Design review of a minibinder against a bacterial DUF4258 protein

The target is a bacterial protein containing a DUF4258 domain. The site spans a helix rich in basic residues, several strands with exposed hydrophobic side chains, and the neighbouring loops.

Target sequence: MKEIVQDQYGNTVYLTDERWAHIVKRHALLKDRKSDVLKTVRAGKRRQDAAHLDTFSYLKAFANLPFGYTHIKAIVIFREKDGKPNNFVMTAYPTTKR

Starting binder: NRLLELLAQGRFEEALEVADEGFEDLFRRGPRSRRSRRLYHFYHYAQKYLLYYLDEKEEKEEQ

The predicted pose of the binder on its target:
Amino acid sequence: MKEIVQDQYGNTVYLTDERWAHIVKRHALLKDRKSDVLKTVRAGKRRQDAAHLDTFSYLKAFANLPFGYTHIKAIVIFREKDGKPNNFVMTAYPTTKR
Amino acid sequence: NRLLELLAQGRFEEALEVADEGFEDLFRRGPRSRRSRRLYHFYHYAQKYLLYYLDEKEEKEEQ
């Protein structure tokens, strides 16, 4: 099973149950914030990694994150499978950096 | 190192966990030295390879 979201550029990005379990295992404070991770992809500031051109980060500010966190960052891999776009959330985490 | 040991033993799910941890630690800090950039690339290539491989395996098992 997977959740699907579209970013501001029209790219379809999916979040699998396996990757979500990984995110929650490492960052338990996100367990009730799956929609916020998806919003980060939908509306966050996108940046391409300089060394891995298929790797993008999305960064979005959120109110009321615990422990002094201010943002969520989502890391998305852009790839193809069978000649079609196959973009997925690799991980996400809370942060204080923009 | 631990990631290479797991890969050599065919323990790919455990290798993915190690690569996930290594990538996140280095990505969050921003790799600044030549050594840490090499480790960042190593973990990240491993993530992409392992997720492709494990996704393909899961799809075949569902058929």

The 63-residue binder meets this site with its second and third helices. Each step makes changes to the template, meaning the best design so far. All structures and binding calls here are predicted, and none is measured.

Step 1. The predicted binding call for Asp20Glu with His44Tyr is a loss. In the template, Asp20 pairs with the target's Arg19 and rests against its His22, while His44 hydrogen-bonds to the target's Thr55 between its His52 and Met90. Tyrosine may be too large there, but the variant has no reliable pose and either change could be responsible.

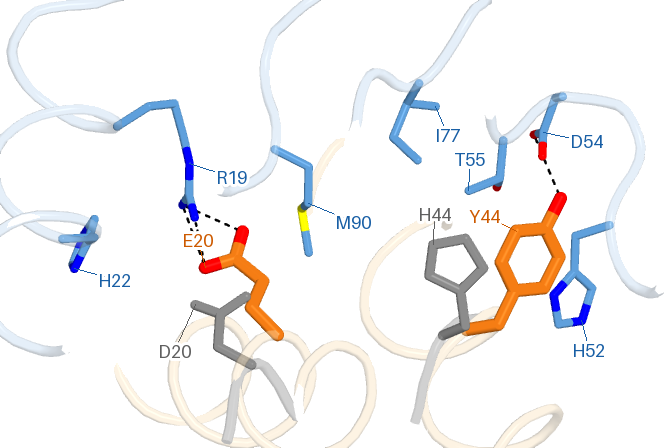
His44Tyr and Asp20Glu near the target's Arg19, His22, His52, Thr55 and Met90, with old side chains gray, new ones orange and target residues blue. In every panel, a dashed line is a polar contact in that particular model; the description keeps to bonds found in a majority of the models.

Step 2. Here is the call for Glu24Ser with Glu56Trp: predicted binding is sharply down. Glu24 forms a salt bridge with the target's Arg26, hydrogen-bonds to its His27 and lies against its Tyr93. Glu56 pairs with the target's Lys81. Removing both acids from a basic surface plausibly explains why the complex can no longer be modelled with confidence.

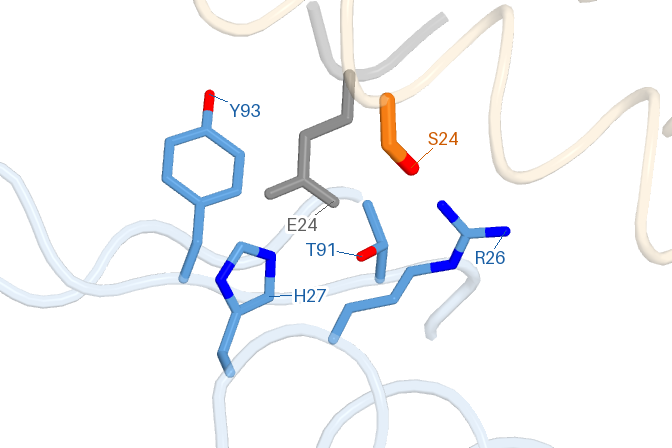
Glu24Ser beside the target's Arg26, His27, Thr91 and Tyr93.

Step 3. Once Phe23His and Tyr40Leu are in the sequence, affinity is expected to be about unchanged. His23 lacks phenylalanine's steady contact with the target's Ile75. Leu40 still touches the target's His52 but has no hydroxyl to bond with its Asp49. The binder's His44 switches its hydrogen bond from the target's Thr55 to Asp54. These contacts appear negotiable, and the template stays.

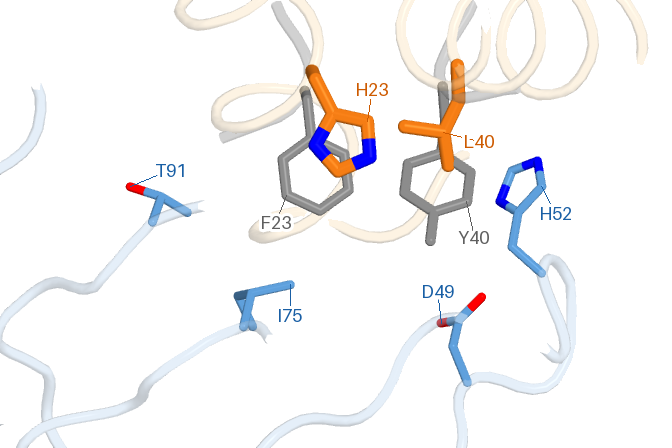
Tyr40Leu and Phe23His with the target's Asp49, His52, Ile75 and Thr91.

Step 4. When it comes to Arg28Ile with Gln47His, modelled binding gets much worse. Arg28 lies against the target's Tyr93, and Gln47 against its Met90. Long, flexible side chains may fit these surfaces better than a branched one or a ring, though there is no dependable pose to check.

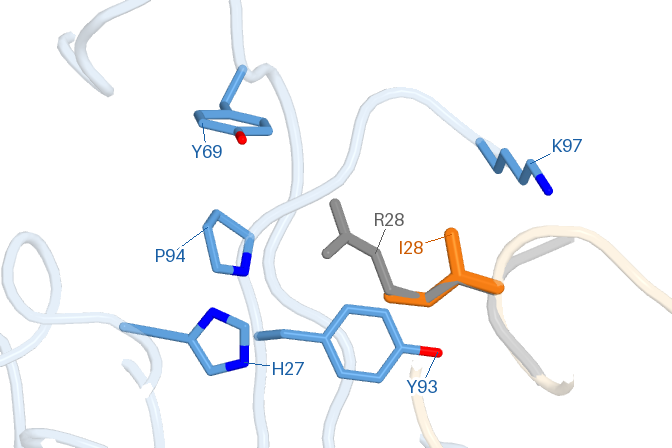
Arg28Ile near the target's His27, Tyr93 and Lys97.

Step 5. The prediction for Arg28Pro with Gln47Ser is, in short, far worse. The same contacts with the target's Tyr93 and Met90 are at stake, and the pose is again uncertain. Proline may disrupt the binder's second helix, and serine may be too short to reach the methionine.

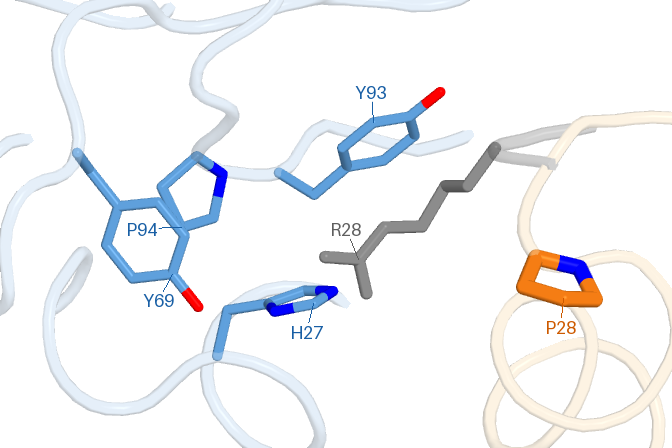
Arg28Pro, laid onto the template's pose, near the target's His27, Tyr93 and Pro94.

Step 6. The computed call for Leu16Val with Glu24Val is a large loss. Leu16 only grazes the target's Glu18 and Arg19, whereas Glu24 holds polar bonds to its Arg26 and His27 that valine cannot make. Position 24 is the likelier cause, although valine's poor fit to helices could matter at both. No convincing pose emerges.

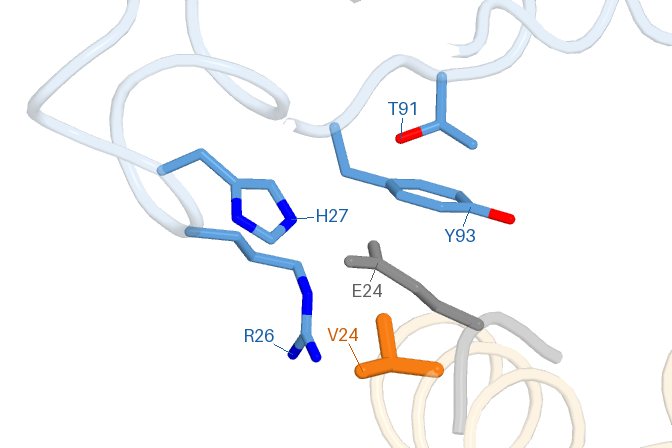
Glu24Val, laid onto the template's pose, among the target's Arg26, His27, Thr91 and Tyr93.

Step 7. For Glu21Asp with Glu24His, predicted binding is steeply down. Both glutamates lie against the target's Arg26. Aspartate keeps the charge with less reach, while histidine offers hydrogen bonding without the negative charge. The binder's placement becomes unreliable, suggesting that polarity alone does not satisfy this arginine.

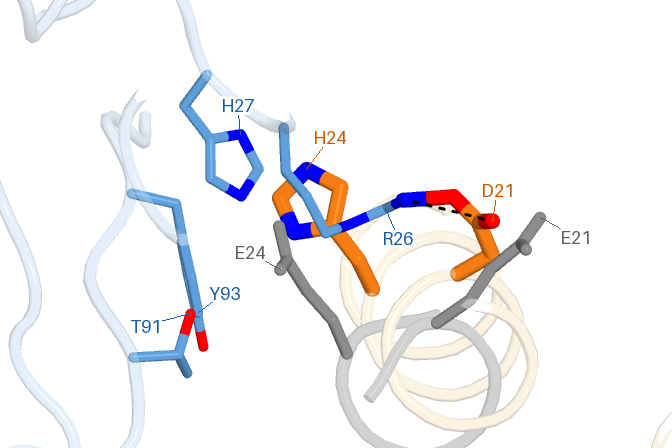
Glu24His and Glu21Asp by the target's Arg26, His27 and Tyr93.

Step 8. With Leu16Gln and Asp20Thr in place, expected affinity is much lower. Threonine cannot replace Asp20's salt bridge to the target's Arg19, and glutamine puts a polar group where leucine may support the binder's own fold. Without a trustworthy pose, both explanations remain open.

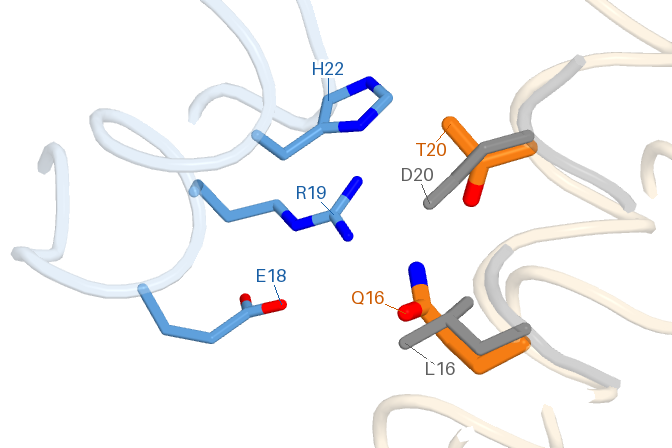
Asp20Thr and Leu16Gln, laid onto the template's pose, near the target's Glu18, Arg19 and His22.

Step 9. With Phe23Tyr and Lys48Arg, modelled binding gets worse. Tyr23 keeps the contact with the target's Ile75. Arg48 keeps the salt bridge to the target's Asp54 but gives up lysine's hydrogen bond to His52 and its packing against Ile77, so the broader tip may fit less well. The binder's His44 and Tyr45 also lose contacts, but the same losses accompany the neutral result in step 3.

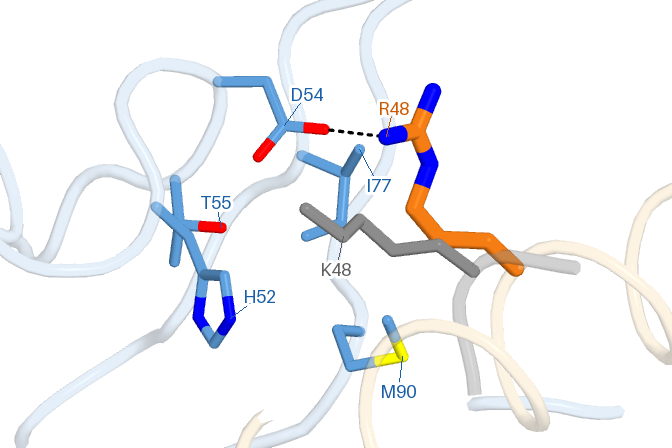
Lys48Arg among the target's His52, Asp54, Thr55 and Ile77.

Step 10. In a word, Glu17Arg with Tyr40Phe is predicted to be worse, and its pose is unresolved. Arginine replaces a salt bridge to the target's Lys25 with a like charge. Phenylalanine cannot hydrogen-bond to the target's Asp49, but that bond seems dispensable in step 3, so suspicion falls on the charge reversal.

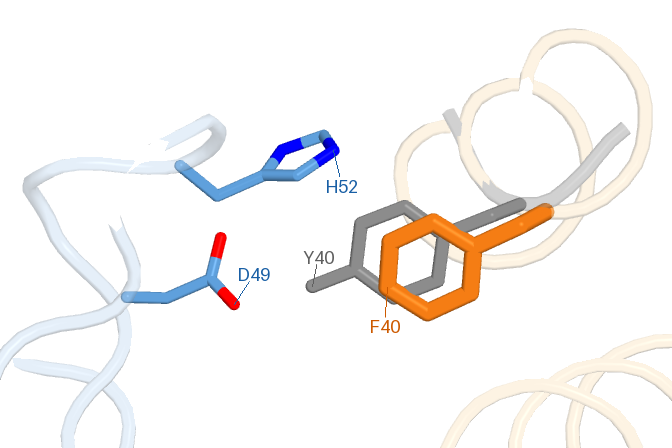
Tyr40Phe beside the target's Asp49 and His52.

Step 11. The predicted call for Glu24Leu with Asp55Glu is a heavy loss. Position 55 keeps the charge that pairs with the target's Arg79, while position 24 loses the one that pairs with its Arg26. No firm pose results, and the leucine is the more probable cause.

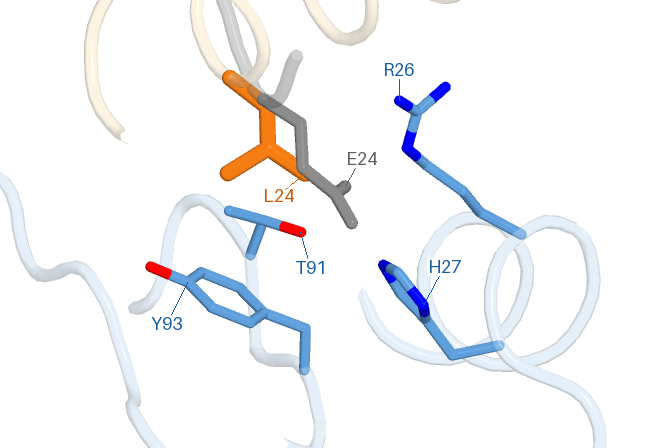
Glu24Leu facing the target's Arg26, His27, Thr91 and Tyr93.

Step 12. For Phe27Met with Tyr45Met, computed binding is essentially flat. Phe27 rests on the target's Ile75, while Met27 only brushes that residue and the target's Lys73 and Tyr93. Met45 takes over tyrosine's contact with the target's His52. Neither position seems to require a ring, and the template is retained.

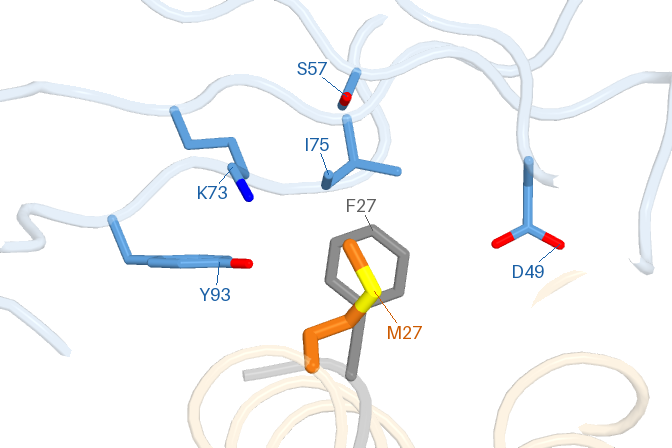
Phe27Met near the target's Ser57, Lys73, Ile75 and Tyr93.

Step 13. Once Asp20Glu and Arg28Gln are in, predicted affinity is lower. Glu20 keeps the salt bridge to the target's Arg19 and adds hydrogen bonds to its His22 and Thr91. Gln28 still lies on the target's Tyr93. The binder's Asp25 loses its pairing with the target's Arg26, but it does so in step 12 too, so the contacts do not explain the decline.

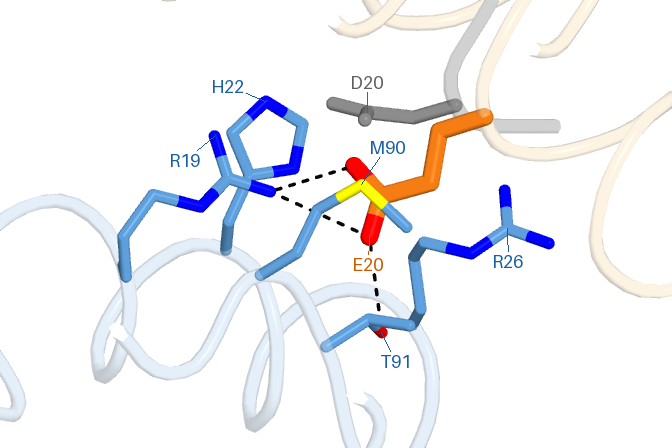
Asp20Glu among the target's Arg19, His22, Arg26 and Thr91.

Step 14. When it comes to Glu24Met with Leu51Phe, modelled binding gets far worse, with no credible pose. Methionine has glutamate's reach but no charge for the target's Arg26. Phenylalanine may also crowd the space Leu51 fills against the target's Arg19, Phe88 and Met90.

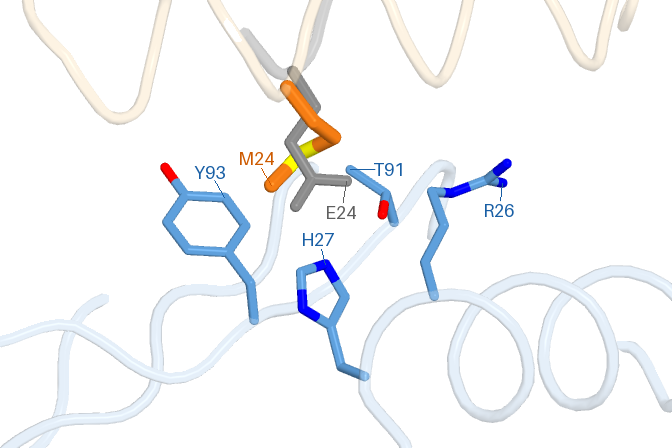
Glu24Met next to the target's Arg26, His27, Thr91 and Tyr93.

Step 15. The one-word prediction for Arg28Glu with Leu51Ile is better. Glu28 keeps arginine's packing on the target's Tyr93, adds a salt bridge to its Lys73, hydrogen-bonds to its Tyr93 and Thr95, and makes a backbone hydrogen bond with its Lys97. Ile51 stays against the target's Arg19 and Phe88. An acid probably suits this basic corner in a way that isoleucine, proline and glutamine do not, although the two changes are not tested apart. Both enter the template.

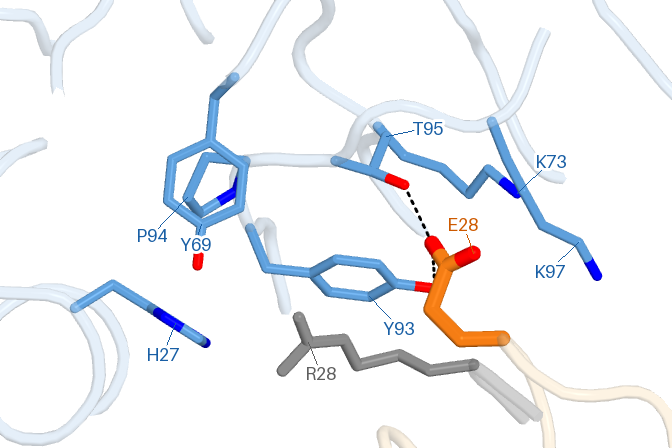
Arg28Glu near the target's Lys73, Tyr93, Thr95 and Lys97.

Step 16. The predicted call for Asp55Glu with Glu58Arg is a gain. Both original acids sit close to the target's Glu18, a likely repulsion. Arg58 now forms a salt bridge with it, and the longer Glu55 pairs with the target's Lys81 as well as its Arg79. The binder's Tyr52 also settles against the target's Arg79 and Phe88. Better charge matching is the likely reason, and both changes are carried forward. Glu55's presence here also points to Leu24 as the trouble in step 11.

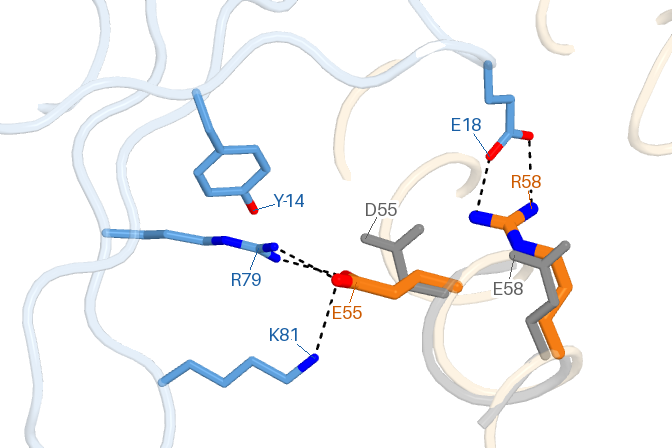
Asp55Glu and Glu58Arg with the target's Glu18, Arg79 and Lys81.

Step 17. For Glu17Asp with Asp25Glu, expected binding is about flat. Asp17 keeps the salt bridge to the target's Lys25, trading packing on that residue for a hydrogen bond to the target's His22. The binder's position 25 has no steady contact before or after. Charge seems to matter more than length at position 17, and the template stands.

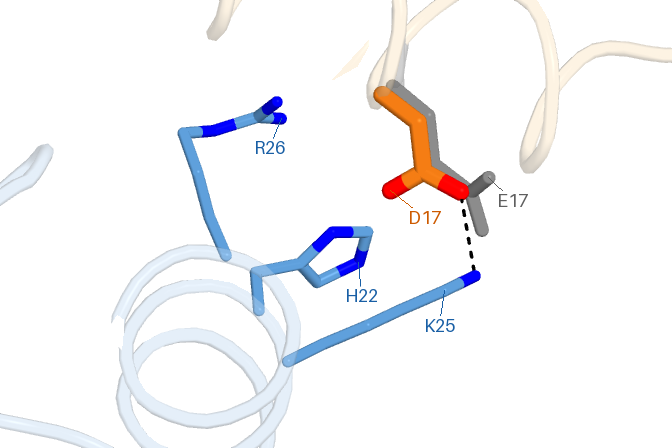
Glu17Asp beside the target's His22, Lys25 and Arg26.

The best design is the template from step 16, carrying Arg28Glu, Leu51Ile, Asp55Glu and Glu58Arg. It is predicted to bind far better than the start, and its interface is modelled with confidence.

Final binder: NRLLELLAQGRFEEALEVADEGFEDLFERGPRSRRSRRLYHFYHYAQKYLIYYLEEKREKEEQ

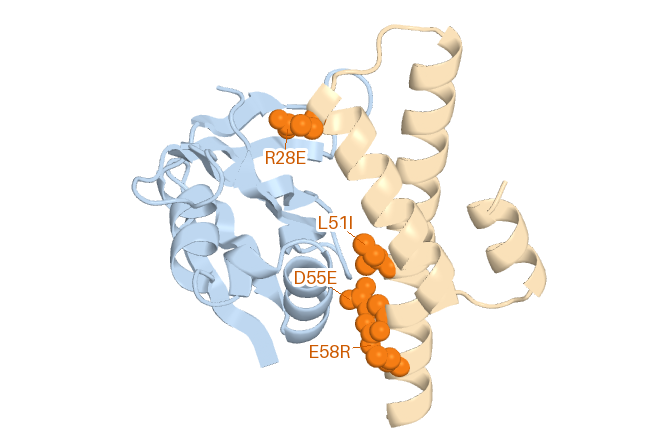
The final complex, with the target pale blue, the binder pale orange and side chains that differ from the start as orange spheres.

The predictions favor acids along the binder's second helix. Glu24, facing the target's Arg26 and His27, has the strongest case: every replacement tried comes with a large predicted loss, though always alongside another change. They also favor an acid at 17 for the target's Lys25, aspartate at 20 for its Arg19 and Arg26, and glutamate at 28 for its Lys73, Tyr93 and Thr95.

On the third helix, they favor Lys48 against the target's Asp54, Glu55 between its Arg79 and Lys81, and Arg58 opposite its Glu18. His44, Gln47 and an aliphatic residue at 51 cover the target's Met90, with position 51 also reaching its Phe88. Binder positions 23, 27, 40 and 45 provide packing and appear more tolerant. On these predictions, the things to avoid are removing the second helix's paired acids, facing the target with like charges, placing proline at 28, and, more tentatively, introducing larger rings at 44 or 51.